# Shaping a nanobody interface against a DUF1488 family protein

The starting design was a nanobody (VHH) that sat against a largely helical face of its target, a DUF1488 family protein. All structures and binding effects described here were computed, and none were measured.

Target sequence: MSDHHAGRGPDDMLQRRAVRFGVRGPQDIIDCFVSWDALDQLEGGGPAVNTSDRLARFERHRPAIEAAAMAKCRVTDAQPEAILLEASDVKPGTV

Starting design: QVQLVESGGGLVQAGGSLRLSCAASGYTSSIDAMGWFRQAPGKEREGVAAMAVEVPITLYADSVKGRFTISRDKGKNTVYLQMDSLKPEDTATYYCAAWFVGLGYDDSIQWGQGTQVTVSS

Predicted complex (target, then binder):
């Protein structure tokens, strides 16, 4: 009955310059943020023109961004307060 | 069902390098991320590096940043871990892992059998 697909966002967080979303962690839903710069690098073709455009870009990549957030949670510290995906995390997947 | 096979482990002197490979086979189209974990005797398994499959995002444990590089062949289901500037503290069994995002599989993770890396001082 209850839908627990995070309940978090996506929300465009102007002060943080990031889009907030959630993923299910080991015990609770974990707050996640993907920076505007990271999202722009994932999309290519220049910065998003407004919040609506940015959120549409997020939704296009959402499953992959969620996978990256879960991967960061598992690779770094268990049970972080928040997971941050930054432009420095966006790199070619090869050598 | 996904099968993961690691290779490339061995004995190396401190300061040396090794390159680990992990080949995935089976129903690989459902893999959302791949990565490497390690476990030293008497310690818990810890994450080392990971990368998402569909976007160019890579992630590293603080203890290996700048020394290890995860990469993947485009069009192939093989992930690599280049390990440079190895230290005795890197001695562990290294496991390849693949995982899936979704309600039924939030914590679903598939493991390889592991490959031993031993770094002598």
């Amino acid at each position: 009955m209850s839908d627990h697909h995070a309940g978090r966002g996506p929300d465009d967080m102007l002060q943080r310059r990031a889009v907030r979303f959630g993923v299910r962690g080991p015990q609770d839903i974990i707050d996640c943020f993907v920076s505007w710069d990271a999202l722009d690098q994932l999309e290519g073709g220049g910065p998003a023109v407004n919040t609506s455009d940015r959120l549409a870009r997020f939704e296009r990549h959402r499953p992959a961004i969620e996978a990256a957030a879960m991967a960061k949670c598992r690779v770094t510290d268990a049970q972080p307060e928040a997971i941050l995906l930054e432009a420095s995390d966006v790199k070619p997947g090869t050598v | 069902q996904v099968q993961l096979v690691e290779s490339g482990g061995g004995l190396v002197q401190a300061g040396g390098s090794l390159r680990l490979s992990c080949a995935a086979s089976g129903y690989t189209s459902s893999i959302d991320a791949m990565g490497w974990f390690r476990q030293a005797p008497g310690k818990e398994r810890e994450g080392v590096a990971a990368m998402a499959v569909e976007v160019p995002i890579t992630l590293y444990a603080d203890s290996v940043k700048g020394r290890f590089t995860i990469s993947r062949d485009k069009g192939k289901n093989t992930v690599y871990l280049q390990m440079d500037s190895l230290k005795p503290e890197d001695t562990a069994t290294y496991y390849c892992a693949a995982w899936f995002v979704g309600l039924g599989y939030d914590d679903s993770i598939q493991w390889g059998q592991g490959t031993q890396v031993t770094v002598s001082s």

Numbering runs sequentially along each chain. Target residues are always labelled as such, and all others belong to the binder.

In CDR2, Val55, Pro56 and Ile57 gathered around target Leu42, while Pro56 and Thr58 made backbone hydrogen bonds with target Lys91 and Asp89, respectively. In CDR3, Trp99 rested against target Ala71 and Arg74. Each new design was made from the best so far, called the working design, and compared with it.

## CDR2 and the target helix

Against the target, the Ala52→Gln, Thr58→Leu and Ile109→Phe form was predicted to perform far worse than the starting design. Ala52 had rested on target Ala68, a nonpolar spot that may suit glutamine poorly. The variant could not be placed reliably, however, so the cause remained uncertain.

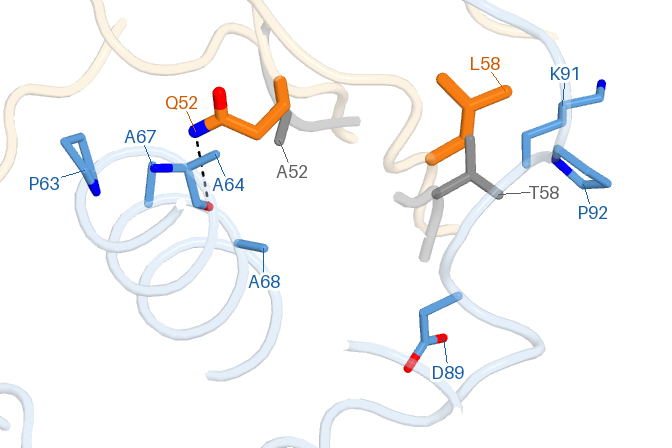
Thr58→Leu and Ala52→Gln are shown near target Ala68, Asp89 and Lys91, with old side chains gray, new ones orange and target residues blue. Throughout, dashed lines are the polar contacts of just the one model drawn; the discussion ignores those that don't recur across predictions.

Carrying Ala52→Ile, Glu54→Asp and Val55→Ile, the binder was predicted to bind better, and it became the working design. Ile52 spread beyond target Ala68 to target Ala64 and Ala67, and Ile55 added target His61 and Ile65, while position 54 stayed peripheral. Fuller nonpolar coverage of the helix probably outweighed the loss of contacts with target Gly93.

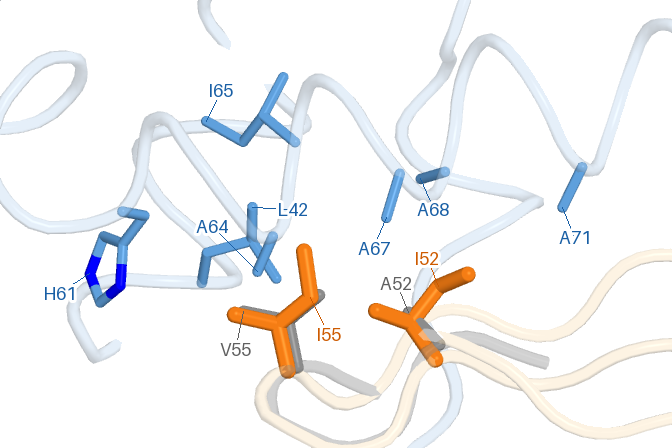
Val55→Ile and Ala52→Ile are shown with target Leu42, His61, Ala64, Ile65 and Ala68.

Ile57→Arg and Asp107→Asn on the binder sent predicted binding far below that of the working design. No dependable structure emerged. Ile57 had nestled among target Leu42, Ala68 and Val90, a plausibly poor home for a charge, and neutral asparagine could not reproduce the salt bridge from Asp107 to target Arg74.

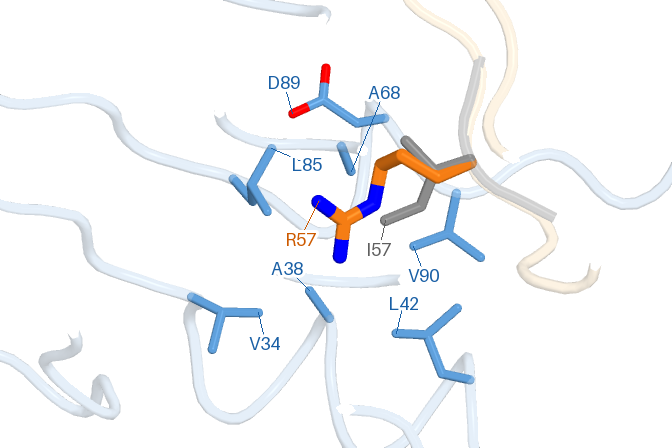
Ile57→Arg is shown laid onto the earlier design's pose, among target Leu42, Ala68, Asp89 and Val90.

## The surfaces around target Arg74 and Leu42

Pro56→Ser, Tyr105→Phe and Asp107→Asn were expected to weaken binding greatly. The binder's position became uncertain. This design again gave up the charge facing target Arg74, along with the rigid proline against target Leu42 and the hydroxyl of the tyrosine beside target Gly25. Any of these losses could have contributed.

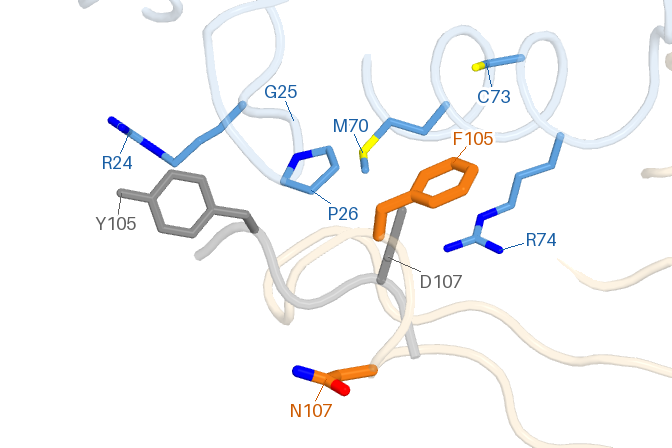
Tyr105→Phe and Asp107→Asn are shown with target Gly25, Met70 and Arg74.

Predicted affinity for Ile52→Leu, Asp107→Glu and Ile109→Asn was severely compromised. Leu52 lost target Ala64, Glu107 only grazed target Arg74, and Asn109 let go of that arginine. Ile55 and Pro56 also came away from target Leu42. Keeping a charge or a hydrophobic character does not guarantee a contact, because length and branching also set where atoms land.

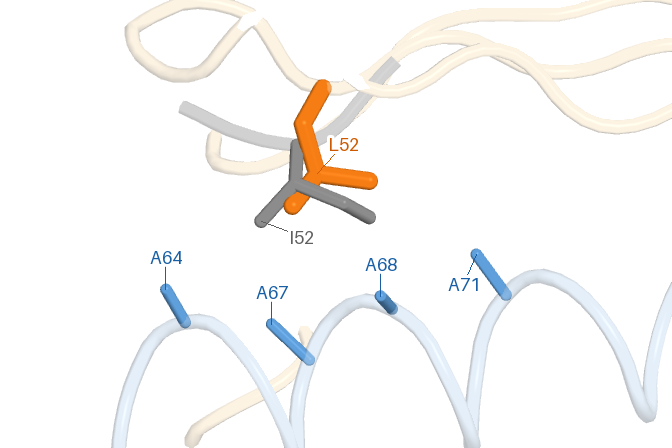
Ile52→Leu is shown against target Ala64, Ala67, Ala68 and Ala71.

The Ile52→Ala, Ile55→Val and Ile57→Phe form was predicted to perform worse against the target than the working design. Phe57 reached further, to target Ala38 and Leu85, but Ala52 retained only target Ala68 and Val55 lost target Ile65. The ring's added reach apparently did not make up for thinner coverage of the helix.

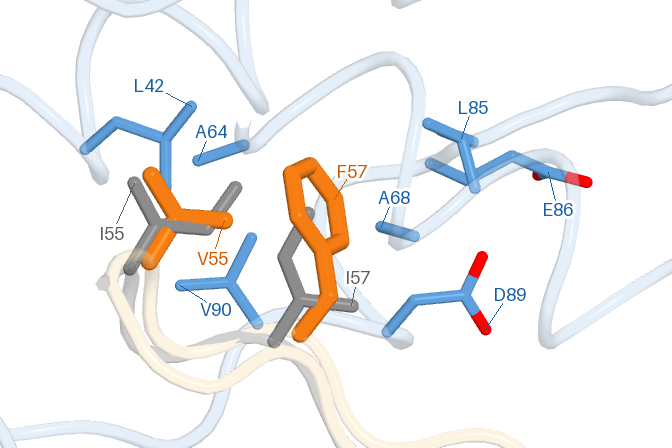
Ile57→Phe and Ile55→Val are shown with target Leu42, Ala64, Ala68 and Leu85.

With Pro56→Val and Ile109→Gly, the binder was modelled as binding far worse than the working design. It had no trustworthy placement. Proline had lain against target Leu42 and may have braced CDR2, while glycine left no side chain to meet target Arg74.

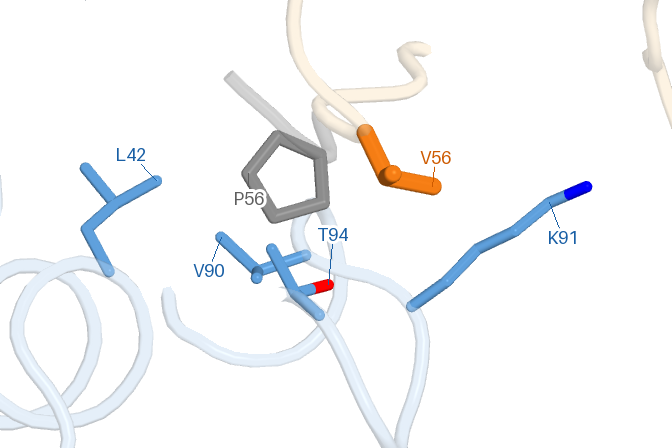
Pro56→Val is shown beside target Leu42, Val90, Lys91 and Thr94.

## The CDR2 turn and its neighbors

Ile52→Asn, Asp54→Phe and Gly104→Ala brought computed binding sharply down. The complex could not be modelled with confidence. Asp54 had only brushed target Ala64, and Gly104 had no stable partner. A polar asparagine facing the target's alanines was one plausible cause, though altered loop shapes were also possible.

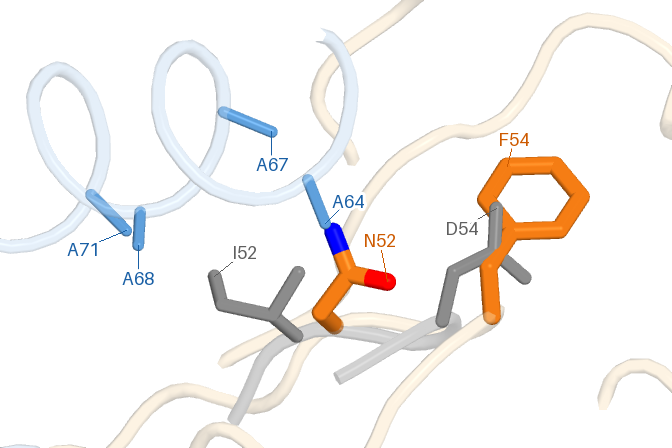
Ile52→Asn and Asp54→Phe are shown with target Ala64, Ala67 and Ala68.

Ile55→Asp and Pro56→Val were expected to weaken binding substantially. Val56 preserved both the contact with target Leu42 and the backbone bond to target Lys91, whereas Asp55 left the patch formed by target Leu42, His61, Ala64 and Ile65. This suggested that a carboxylate was ill suited to that mostly nonpolar surface, although losing proline may also have mattered.

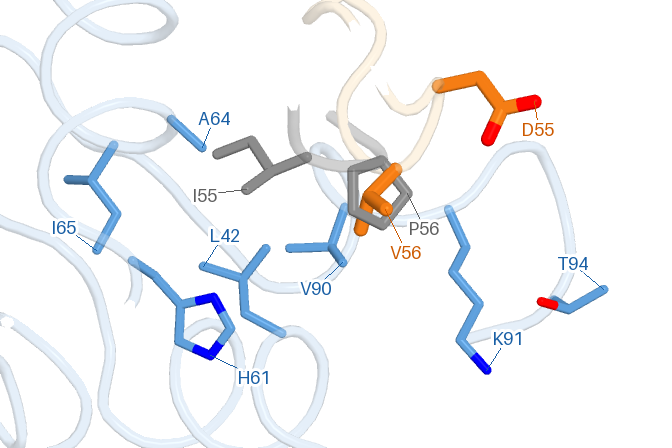
Pro56→Val and Ile55→Asp are shown with target Leu42, His61, Ile65 and Lys91.

For Ile57→Met, Thr58→Trp and Ile109→Arg, predicted affinity was heavily compromised. No reliable arrangement was found to explain why. Possible causes included a more flexible side chain beside target Val90, a bulky ring beside target Lys91, and a positive charge where isoleucine had touched target Arg74.

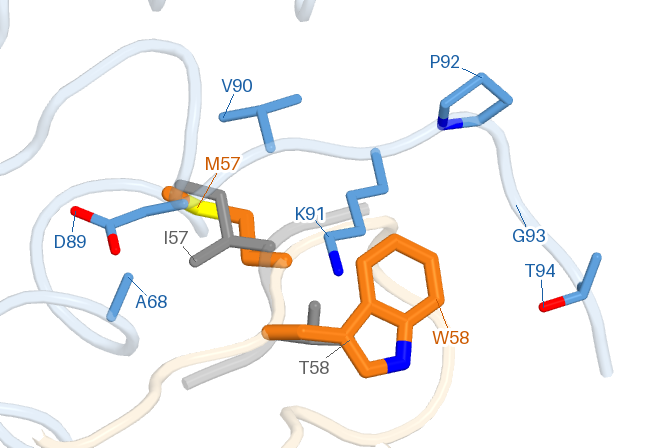
Ile57→Met and Thr58→Trp are shown with target Ala68, Asp89, Val90 and Lys91.

## CDR3 and the loop around target Lys91

Against the target, the Ile55→Val, Trp99→Phe and Ser108→Asp form was predicted to perform on a par with the working design, which was retained. Unlike serine, Asp108 touched target Met70 and formed a salt bridge with target Arg74, while Phe99 kept an aromatic ring on the helix. Val55 lost target His61 and Ile65, and Pro56 lost target Leu42, so gains and losses may have cancelled.

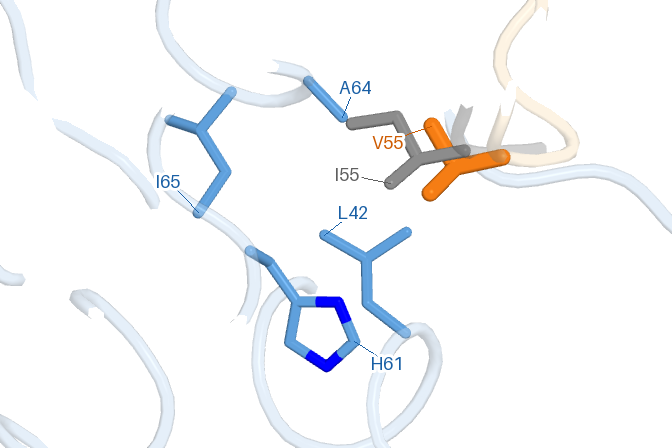
Ile55→Val is shown with target Leu42, His61, Ala64 and Ile65.

Carrying Thr58→Ile and Ser108→Asn, the binder was computed to bind better, and both mutations were carried forward. Ile58 kept the backbone bond to target Asp89 and extended its contact from target Lys91 to target Thr94. Where serine had lacked a steady partner, Asn108 met target Met70 and hydrogen-bonded to target Arg74. An unfavorable approach between Glu46 and target Asp77 also disappeared. Either mutation, or both, could have supplied the gain.

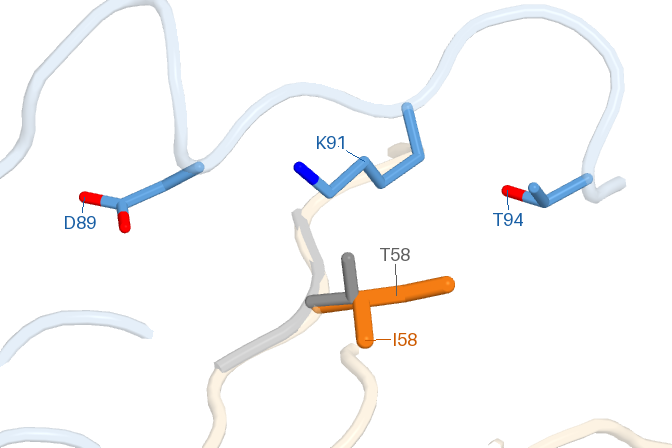
Thr58→Ile is shown with target Asp89, Lys91 and Thr94.

Asp32→Arg and Asn108→Phe on the binder took predicted binding down relative to the new working design. Arg32, in CDR1, only skimmed target Pro63 and Ala67. Phe108 held neither target Met70 nor target Arg74, and the backbone hydrogen bond between Tyr105 and that arginine vanished. A polar partner for the arginine seemed more useful here than a ring.

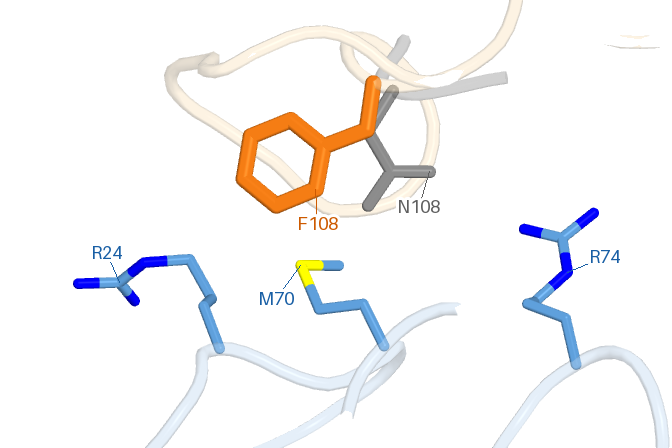
Asn108→Phe is shown near target Arg24, Met70 and Arg74.

## The helix face and the interface rim

Ile52→Trp and Tyr105→Asp were expected to weaken binding severely. The binder could not be positioned with any certainty. Tryptophan may have been too large for the space isoleucine filled over the target's alanines, and aspartate removed a ring that had lain against target Gly25, Pro26 and Arg74.

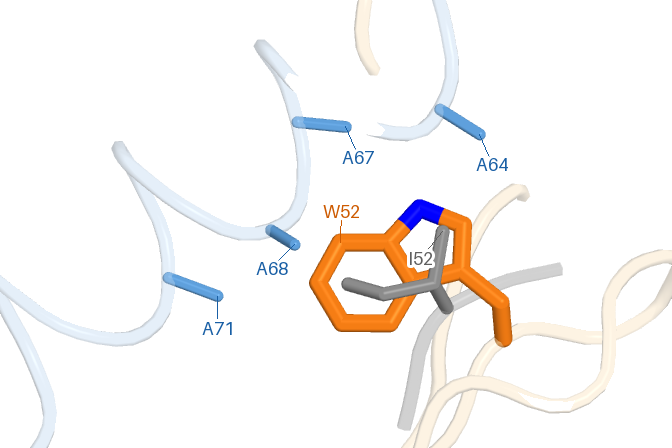
Ile52→Trp is shown against target Ala64, Ala67, Ala68 and Ala71.

Modelled affinity for Met51→Asn, Ile58→Tyr and Trp99→Ile was badly compromised. Asn51 lost a faint contact with target Thr94, which Tyr58 also gave up despite keeping its backbone bond. Trp99 had covered target Met70, Ala71, Arg74 and Val75, but Ile99 reached only target Ala71, suggesting that this site favored a broad aromatic face.

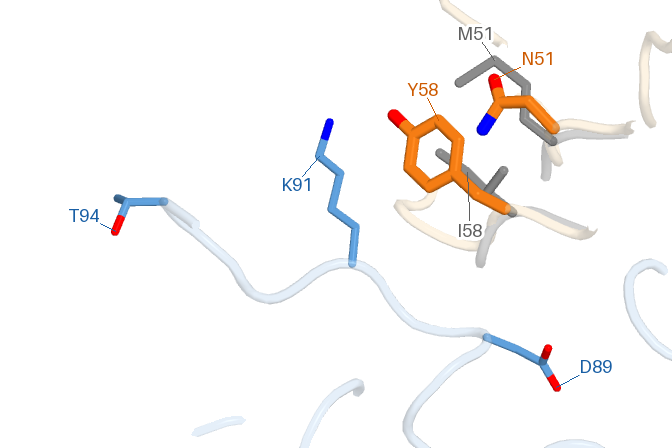
Ile58→Tyr and Met51→Asn are shown with target Asp89, Lys91 and Thr94.

The Val53→Thr and Ile109→Leu form was predicted to perform better against the target than the working design, and it took that design's place. Thr53 lightly touched target Val95, where valine had made no lasting contact, and Leu109 stayed against target Arg74. Framework Arg72 gained a hydrogen bond to the backbone of target Thr94. These small shifts did not clearly explain the gain.

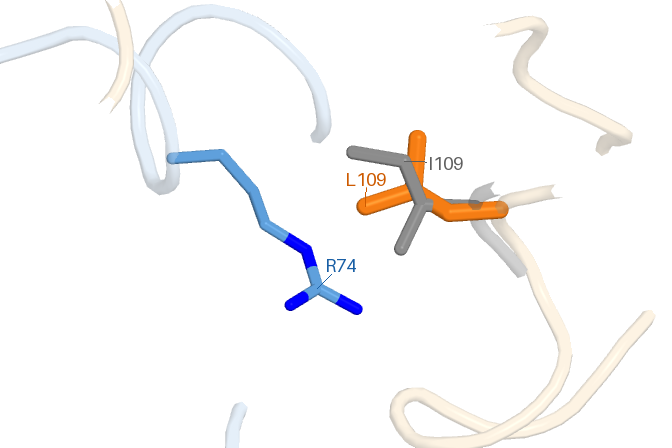
Ile109→Leu is shown beside target Arg74.

## The assembled interface

That design was the best overall, with predicted binding far better than at the start. It carried Ala52→Ile, Val53→Thr, Glu54→Asp, Val55→Ile, Thr58→Ile, Ser108→Asn and Ile109→Leu, and its interface was modelled with confidence.

Final design: QVQLVESGGGLVQAGGSLRLSCAASGYTSSIDAMGWFRQAPGKEREGVAAMITDIPIILYADSVKGRFTISRDKGKNTVYLQMDSLKPEDTATYYCAAWFVGLGYDDNLQWGQGTQVTVSS

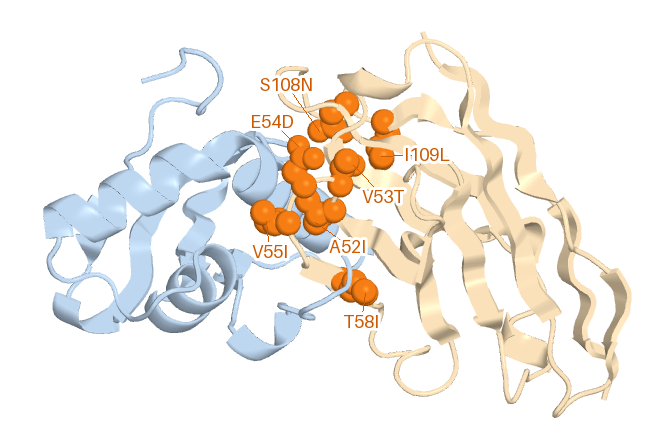
The whole final complex is shown with the target pale blue, the binder pale orange and the side chains that differ from the start as orange spheres.

Because mutations always came in groups, preferences at single positions remain inferences. In CDR2, the predictions favored branched, nonpolar side chains: Ile52 over target Ala64, Ala67 and Ala68, and Ile55 and Ile57 around target Leu42. Pro56 and Ile58 combined side-chain contact with backbone bonds to target Lys91 and Asp89.

In CDR3, they favored surrounding target Arg74 with aromatic rings at 99 and 105, a small hydrogen-bonding side chain at 108, and leucine or isoleucine at 109. Asp107 was not among the final design's main contacts, but every design that replaced it fared far worse.

The predictions disfavored designs with polar or oversized residues at 52, charges at 55 or 57, large rings at 58 or 108, or a replacement for Pro56. Above all, they favored a close nonpolar fit along the target helix, with the neighboring hydrogen bonds intact.